The target is a putative integron gene cassette protein from bacteria.

Target sequence: MQNNDGIGLMNDTKWDELRIAMYEYPQTLMWRTKDIENGYISEWDAEWYYHFRPSLNSYKTIEWVEILIDDEQTKQEIIKILKKIHVPGEVEETIIRVYGYAKDKYVDYI

Starting nanobody binder, numbered sequentially along the chain: QVQLVESGGGLVQAGGSLRLSCAASGFTDRILSMHWYRQAPGKEREWVAAISWSLGLTHYADSVKGRFTISRDNAKNTVYLQMNSLKPEDTAVYYCNVRTLSPGRDLYEYWGQGTQVTVSA

Structure prediction before any mutation:
């Protein structure tokens, strides 16, 4: 069991499934990430396939990704997608956040 | 050899219906989604509808929502666009578009040659 004592809540397969699903989604969804090592929060970006995996070990530094959603139909569709992948996260009014790591709090599955 | 074959275009009066087909063959890559786009004379090509292959979702541009229906035939690798309540502003060349993911994780995009839809007043 690595979730409580280890590096992360996600694996590369789940990150790839999320990345491809967001690319496949026909409307543009903006995302940004927080880096687990230095706390940097990226600017909002729309390029899921080539930018979400920009470098060696890119998934390993993702503390969370936030997906900007301001339409209820889109929100419900994305929730269904994320449930199918089975990712840990939170649903907020205009944001869905998916966690790569749990820092100081419990994170449930969406 | 990858091929996309569109059919079903034609001339129809406003209020009428047409059904477009796009048959896809020769694909060895993972199909991610299939789309319909359209381009009216002097305008940019615009997205019309999509069916997401692995997600099982259909989506529509606001301009066609409620009038057009995208569907697929699982056995034939064929996507349909049922166009009802057609308006003169629907006049355009309609293009089928397929997006794929290779085993090497490269993205590819394939376009059909297009089929003309003309809606008379």
């Amino acid at each position: 069991m690595q979730n409580n004592d280890g590096i992360g809540l996600m694996n590369d397969t789940k990150w790839d499934e999320l990345r491809i699903a967001m690319y496949e989604y026909p409307q543009t969804l903006m995302w940004r990430t927080k880096d687990i090592e230095n706390g940097y929060i990226s600017e909002w970006d729309a390029e899921w396939y080539y930018h979400f995996r920009p470098s060696l070990n890119s998934y390993k530094t993702i503390e969370w990704v936030e997906i900007l959603i301001d339409d209820e139909q889109t929100k419900q569709e994305i929730i269904k997608i994320l449930k199918k992948i089975h990712v840990p996260g939170e649903v907020e009014e205009t944001i869905i956040r998916v966690y790569g790591y749990a820092k100081d709090k419990y994170v449930d599955y969406i | 050899q990858v091929q996309l074959v569109e059919s079903g275009g034609g001339l129809v009066q406003a209020g009428g219906s047409l059904r477009l087909s796009c048959a896809a063959s020769g694909f060895t890559d993972r199909i991610l989604s299939m789309h319909w786009y359209r381009q009216a004379p002097g305008k940019e090509r615009e997205w019309v509808a999509a069916i997401s292959w692995s997600l099982g979702l259909t989506h529509y541009a606001d301009s066609v929502k409620g009038r057009f229906t995208i569907s697929r035939d699982n056995a034939k690798n064929t996507v349909y666009l049922q166009m009802n309540s057609l308006k003169p502003e629907d006049t355009a060349v309609y293009y089928c578009n397929v997006r794929t993911l290779s085993p090497g994780r490269d993205l590819y995009e394939y376009w059909g040659q297009g089929t003309q839809v003309t809606v008379s007043a």

All structures and binding effects here come from computation rather than measurement.

## Mutant 1

Binder Leu55 in CDR2 rests against target Glu24 and Ile81, and Leu57 against target Tyr25. Leucine 55 to aspartate with leucine 57 to alanine: keep or toss, on predicted binding?

Result: Toss; predicted binding worsens sharply, and the starting design remains the baseline. No reliable pose emerges. Both mutations remove nonpolar surface, and aspartate may also repel Glu24.

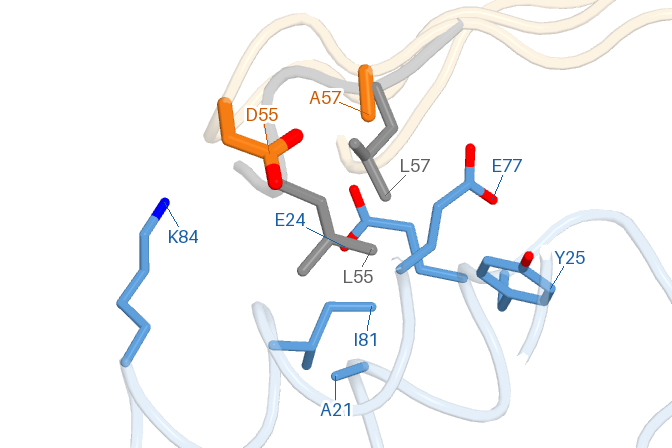
Leucine 55 to aspartate and leucine 57 to alanine near target Glu24, Tyr25 and Ile81, with old side chains gray, new ones orange and target residues blue. Throughout, dashed lines are the polar contacts of just the one model drawn; the text goes by what most predictions agree on, which may be fewer bonds.

## Mutant 2

Is it correct to say that changing only leucine 55 to arginine, beside target Glu24 and Ile81, beats the baseline in predicted binding?

Result: Incorrect; it falls far short, with no dependable pose. Although arginine could pair with glutamate, this spot probably prefers a nonpolar group against Ile81.

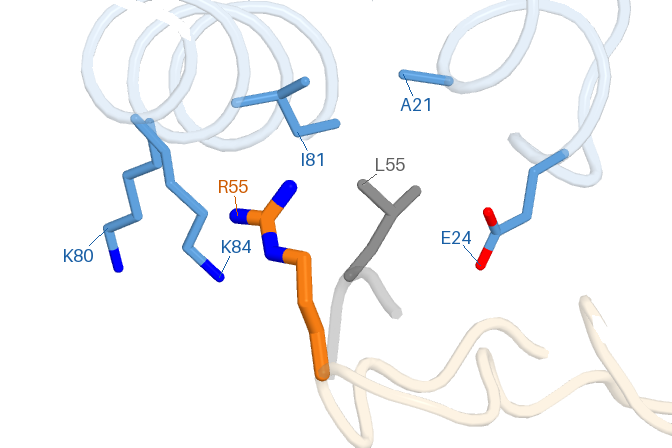
Leucine 55 to arginine near target Glu24, Lys80, Ile81 and Lys84.

## Mutant 3

Binder Ser54 in CDR2 hydrogen-bonds to target Glu24 through both backbone and side chain. Is predicted binding lower or higher after serine 54 to leucine?

Result: Much lower, and the placement is uncertain. Leucine has no hydroxyl to offer the carboxylate, which likely explains the loss.

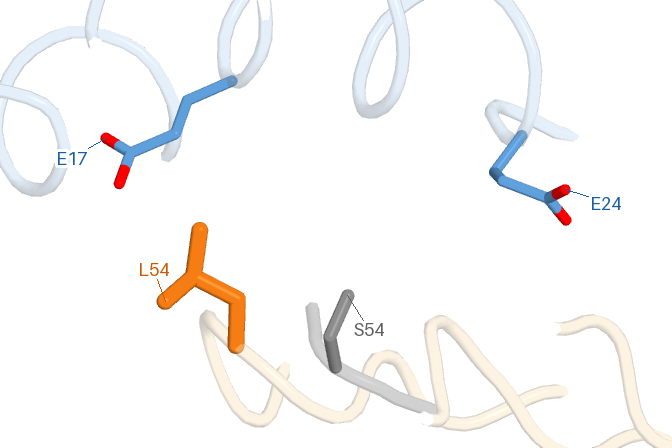
Serine 54 to leucine with target Glu17 and Glu24.

## Mutant 4

Binder Leu57 touches target Tyr25, while Leu107 in CDR3 lies against target Tyr23, Tyr49 and Tyr50. Categorise leucine 57 to glutamine plus leucine 107 to phenylalanine: predicted to be affinity-enhancing, affinity-reducing or affinity-neutral?

Result: Strongly affinity-reducing in the model, with no convincing pose. Glutamine may be too polar, or phenylalanine too bulky among the tyrosines.

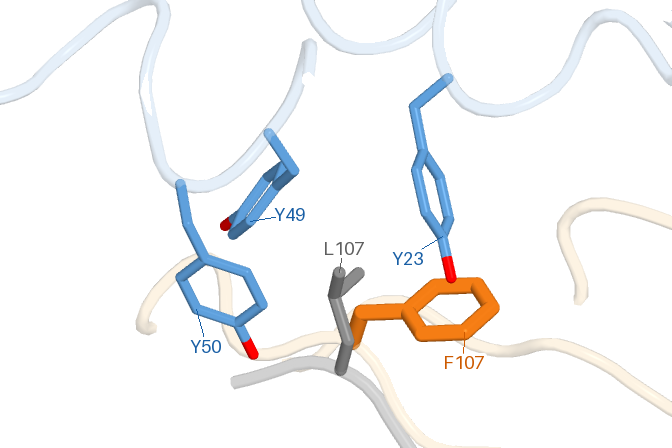
Leucine 107 to phenylalanine among target Tyr23, Tyr49 and Tyr50.

## Mutant 5

In the binder's CDR1, Leu32 meets target Tyr23 and Glu24, and Ser33 grazes Glu24; Leu57 meets target Tyr25. Leucine 32 to phenylalanine, serine 33 to histidine and leucine 57 to methionine: keep or toss?

Result: Toss; computed binding is far weaker and the pose unresolved. Two new rings may crowd Glu24, though no mutation is isolated.

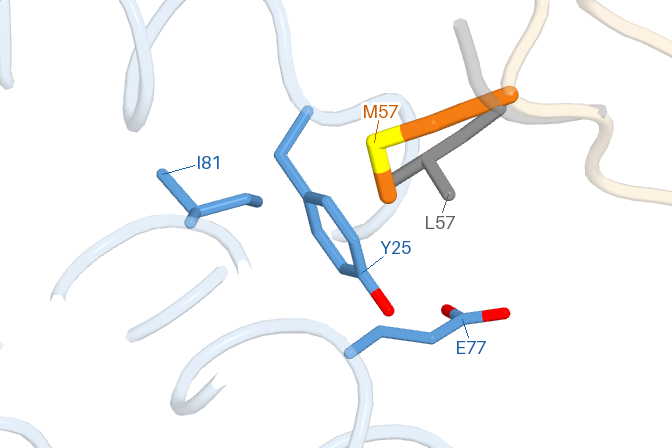
Leucine 57 to methionine near target Tyr25, Glu77 and Ile81.

## Mutant 6

Binder His35 in CDR1 only brushes target Pro26. Is it correct that histidine 35 to arginine outperforms the baseline in predicted binding?

Result: Correct, and it becomes the baseline. Arg35 hydrogen-bonds to the target backbone at Tyr23, Tyr25 and Pro26, where a helix gives way to a loop. Its length and multiple donors probably reach carbonyls that histidine cannot. Binder Arg99 also gains a bond to Tyr23's backbone, while some contacts elsewhere disappear.

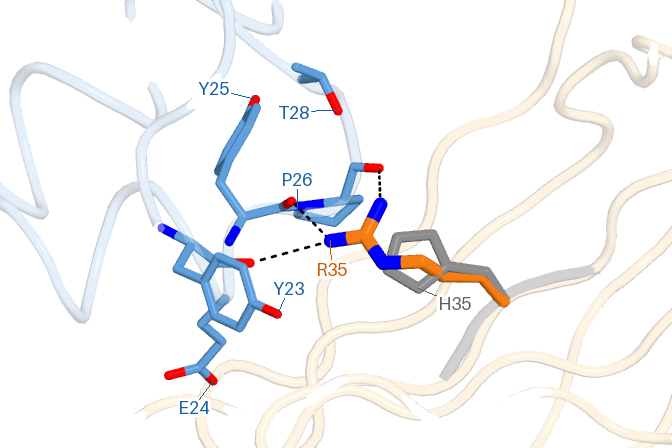
Histidine 35 to arginine beside target Tyr23, Tyr25 and Pro26.

## Mutant 7

Binder Ser54 still bonds to target Glu24. Is predicted binding lower or higher after serine 54 to glutamine?

Result: Far lower, without a trustworthy pose. Glutamine can donate hydrogen bonds, so polarity alone seems insufficient; serine's short reach probably matters.

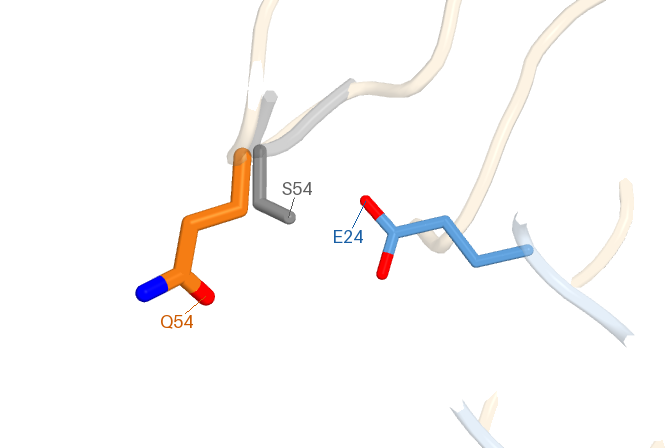
Serine 54 to glutamine beside target Glu24.

## Mutant 8

Binder Ser52 in CDR2 and Ser54 both hydrogen-bond to target Glu24, and Ser52 also touches target Pro26. How would you categorise the predicted effect on affinity of serine 52 to alanine with serine 54 to glutamine?

Result: Strongly affinity-reducing, with no settled pose. Gln54 alone does similar damage, so this says little about Ala52.

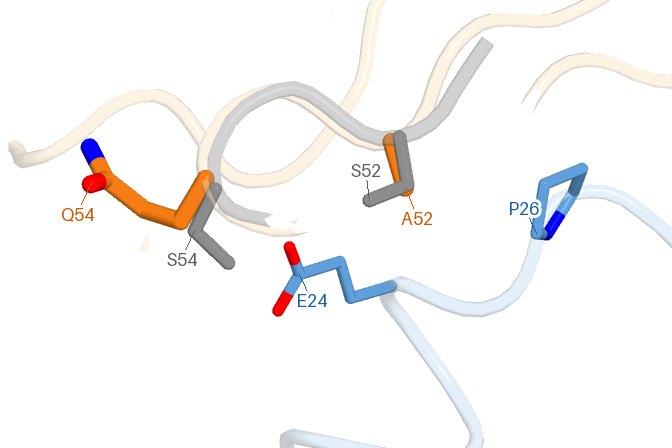
Serine 52 to alanine and serine 54 to glutamine near target Glu24 and Pro26.

## Mutant 9

Binder Trp53 in CDR2 skims target Glu24. In CDR3, Asp106 forms a salt bridge with target Arg53, and Leu107 contacts target Arg19, Tyr23 and Tyr49. Tryptophan 53 to isoleucine, aspartate 106 to phenylalanine and leucine 107 to alanine: keep or toss?

Result: Keep; predicted binding improves, and all three enter the baseline. Ile53 and Leu55 gain backbone hydrogen bonds to Glu24. Ala107 nestles among target Tyr23, Tyr49 and Tyr50, its backbone bonding to Tyr50, which Phe106 hardly touches. Smaller side chains at 53 and 107 may seat the loops better despite the lost salt bridge, but the credit cannot be divided.

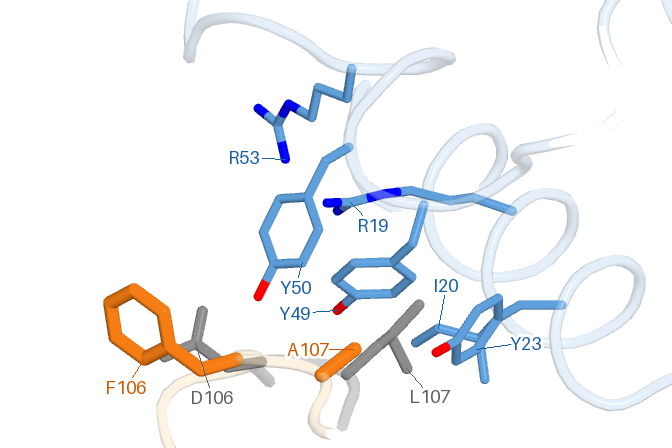
Aspartate 106 to phenylalanine and leucine 107 to alanine near target Tyr23, Tyr49, Tyr50 and Arg53.

## Mutant 10

Binder Leu32 touches target Tyr23 and Glu24, Arg35 holds the target backbone, and Arg99 in CDR3 bonds to Tyr23's backbone. Does combining leucine 32 to valine, arginine 35 to serine and arginine 99 to leucine outperform the baseline in predicted binding?

Result: No; it underperforms, in a different pose. Val32 meets target Ile20, Leu99 meets target Tyr23 and Tyr49, and Ser35 has no stable contact. Nonpolar packing apparently fails to replace the arginines' hydrogen bonds.

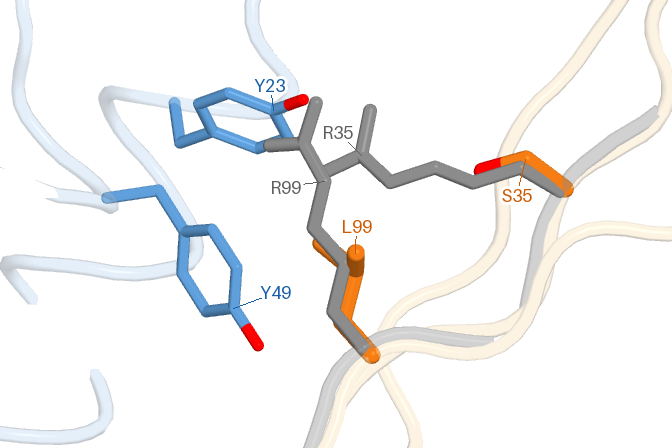
Arginine 35 to serine and arginine 99 to leucine with target Tyr23 and Tyr49.

## Mutant 11

Binder Ser52 bonds to target Glu24, Arg99 to target Tyr23, and Leu101 in CDR3 leans on target Ile20 and Tyr49. Is predicted binding lower or higher after serine 52 to threonine, arginine 99 to serine and leucine 101 to aspartate?

Result: Much lower, and the binder shifts. Thr52 touches Ile20 and Glu24, Ser99 touches Tyr49, and both hydrogen bonds vanish. Asp101 lands near target Asp16, probably adding repulsion.

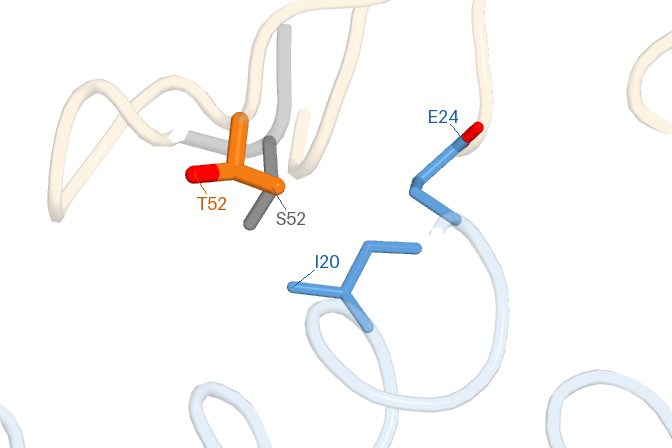
Serine 52 to threonine near target Ile20 and Glu24.

## Mutant 12

Binder Leu55 contacts target Glu24, Tyr25 and Ile81; Leu57 contacts target Tyr25, Pro26 and Glu77; Leu101 contacts target Ile20 and Tyr49. Categorise the predicted effect on affinity of leucine 55 to proline, leucine 57 to phenylalanine and leucine 101 to arginine.

Result: Severely affinity-reducing, with no credible pose. Proline lacks the backbone NH that likely bonds to Glu24, though added bulk at 57 or charge at 101 could also contribute.

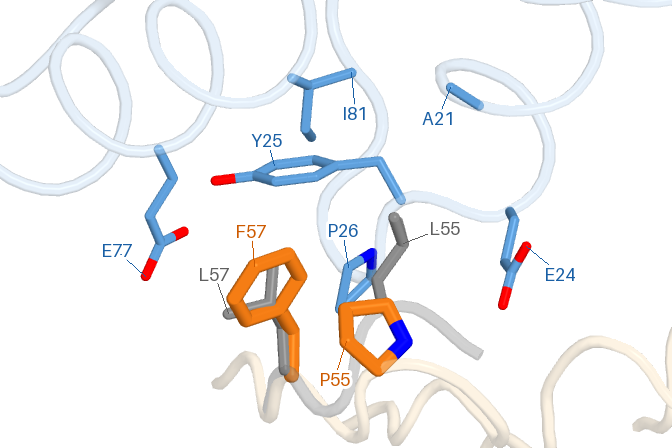
Leucine 55 to proline and leucine 57 to phenylalanine near target Glu24, Tyr25, Pro26 and Ile81.

## Mutant 13

Binder Ser33 lightly touches target Glu24, which Ser54 hydrogen-bonds. Serine 33 to alanine with serine 54 to glutamine: keep or toss?

Result: Toss; modelled binding drops steeply. Ala33 still grazes Glu24, but Gln54 retains only the backbone bond, and binder Arg35 loses its bonds to the target backbone. The missing hydroxyl at 54 is again the likely cause.

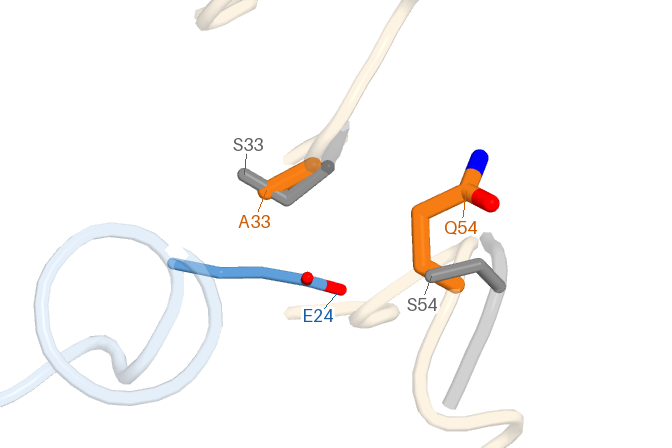
Serine 33 to alanine and serine 54 to glutamine around target Glu24.

## Mutant 14

Binder Arg35 bonds to the target backbone, while His59 in CDR2 bonds to target Tyr25 and Glu77 and touches target Pro26 and Gln27. Is it correct that arginine 35 to phenylalanine plus histidine 59 to glutamine beats the baseline in predicted binding?

Result: Incorrect; it does far worse and finds no reliable pose. Phenylalanine cannot replace arginine's donors, and glutamine may miss the packing of histidine's ring.

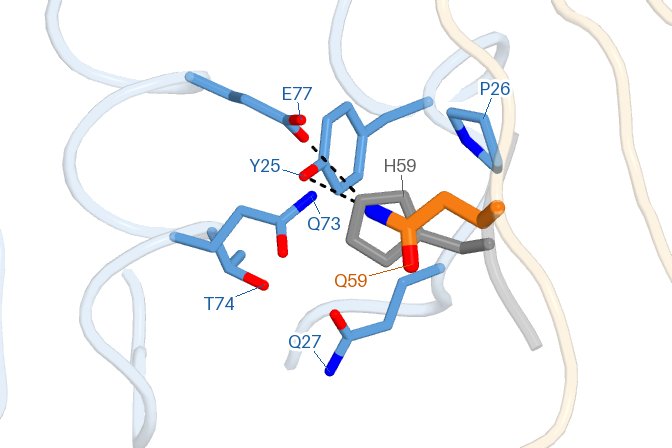
Histidine 59 to glutamine near target Tyr25, Pro26, Gln27 and Glu77.

## Mutant 15

Binder Ser52 bonds to target Glu24 and touches target Pro26, which Thr58 in CDR2 scarcely reaches. Is predicted binding lower or higher after serine 52 to alanine and threonine 58 to isoleucine?

Result: Higher; both join the baseline. Ala52 still fits against Glu24 and Pro26, so the hydroxyl seems dispensable here. Ile58 makes no lasting contact. Binder Leu55 gains target Ala21, while Arg35 loses its bond to target Tyr23 and His59 its bond to target Tyr25. These contacts do not clearly explain the gain.

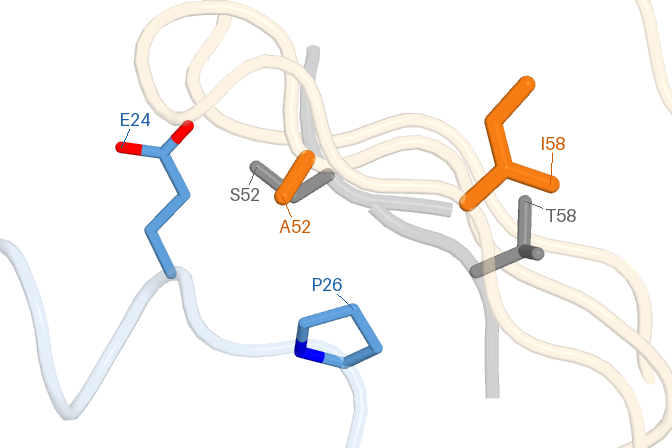
Serine 52 to alanine and threonine 58 to isoleucine near target Glu24 and Pro26.

## Mutant 16

Binder Ala52 sits against target Glu24 and Pro26, and Leu55 against target Ala21, Glu24, Tyr25 and Ile81. Categorise the predicted effect on affinity of alanine 52 to lysine with leucine 55 to arginine.

Result: Strongly affinity-reducing, with no dependable pose. Arg55 is harmful alone in mutant 2, and lysine is probably too long for position 52.

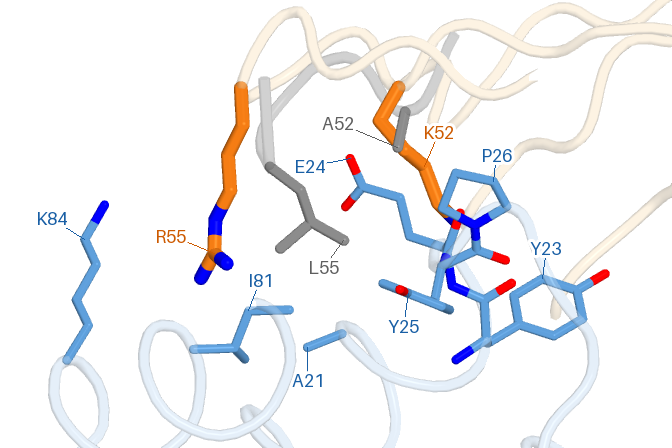
Alanine 52 to lysine and leucine 55 to arginine near target Glu24, Pro26 and Ile81.

## Mutant 17

Binder Arg35 now bonds to the backbone of target Glu24, Tyr25 and Pro26, and Arg99 to that of target Tyr23; Leu101 touches target Ile20 and Tyr49. Arginine 35 to leucine, arginine 99 to leucine and leucine 101 to isoleucine: keep or toss?

Result: Toss; predicted binding worsens and the pose changes. Leu35 just grazes Glu24, Leu99 meets Tyr23 and Tyr49, and Ile101 moves to target Asp16 and Arg19. The arginines probably help fix the binder's orientation.

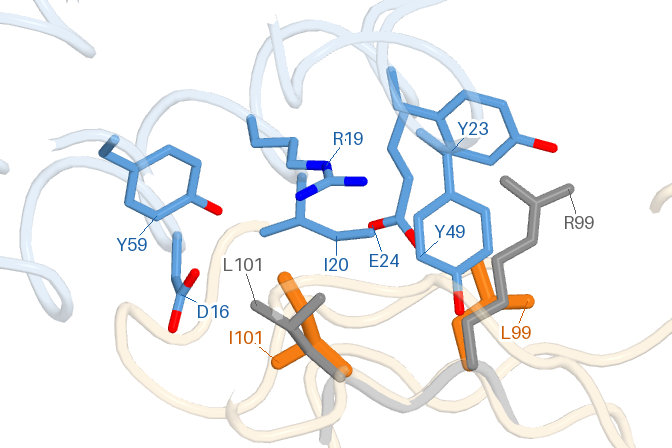
Arginine 99 to leucine and leucine 101 to isoleucine near target Asp16, Arg19, Tyr23 and Tyr49.

## Mutant 18

Binder Ser54 bonds to target Glu24 through side chain and backbone. Does serine 54 to lysine outperform the baseline in predicted binding?

Result: No; it underperforms. Only the backbone bond survives, and no salt bridge forms. Opposite charge apparently cannot replace a short, well-placed hydroxyl.

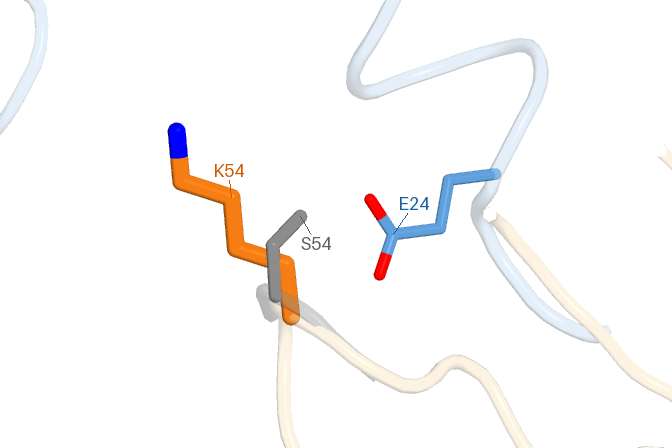
Serine 54 to lysine beside target Glu24.

## Mutant 19

Binder Ser33 brushes target Glu24, Leu55 covers target Ala21, Glu24, Tyr25 and Ile81, and Leu101 meets target Ile20 and Tyr49. Is predicted binding lower or higher after serine 33 to glutamine, leucine 55 to isoleucine and leucine 101 to isoleucine?

Result: Lower. Both isoleucines keep the leucines' contacts, and Ile101 adds target Tyr23. Gln33 bonds to Glu24's backbone, but binder Arg35 loses its bonds to the target backbone. Glutamine may displace the arginine, although it is not tested alone.

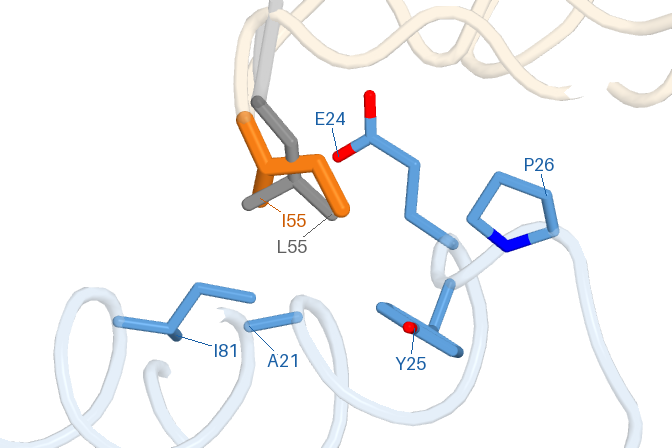
Leucine 55 to isoleucine among target Ala21, Glu24, Tyr25 and Ile81.

## The final design and what the target wants

Mutant 15 is the best design, carrying Arg35, Ala52, Ile53, Ile58, Phe106 and Ala107. It is predicted to bind far better than the starting design, with a confidently modelled interface.

Final sequence: QVQLVESGGGLVQAGGSLRLSCAASGFTDRILSMRWYRQAPGKEREWVAAIAISLGLIHYADSVKGRFTISRDNAKNTVYLQMNSLKPEDTAVYYCNVRTLSPGRFAYEYWGQGTQVTVSA

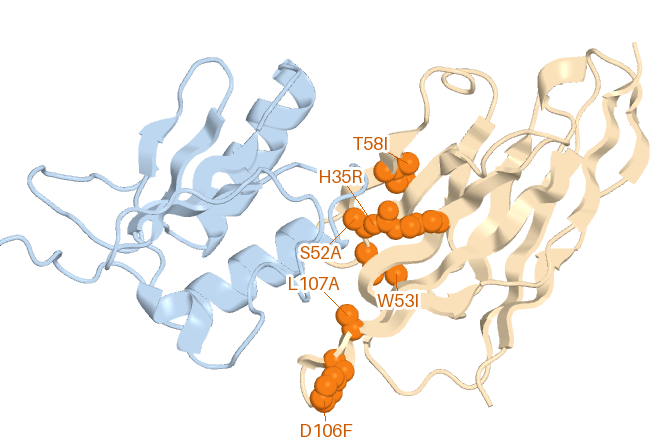
The final complex, with the target pale blue, the binder pale orange and side chains that differ from the start as orange spheres.

The predictions favor a binder that grips the target from Tyr23 to Pro26. Binder Arg35 and Arg99 supply long hydrogen-bond donors to that backbone, while the Ser54 hydroxyl and the backbone of binder residues 53 to 55 hold target Glu24. Only Arg35, Ser54 and Leu55 are supported by single mutations; the other preferences rest on combinations and contacts.

Around this core, the models favor leucines at binder positions 32, 55, 57 and 101, covering target Ile20, Ala21, Tyr23, Tyr25, Tyr49 and Ile81. Alanine suits binder position 52 beside target Pro26, and 107 among the target's tyrosines. Binder His59 and Arg105 add polar links to target Glu77 and Asp16, respectively.

The predictions argue against longer side chains at binder position 54, charge at 55 or 101, bulk at 33 or 52, and changes that break Arg35's hold on the target backbone.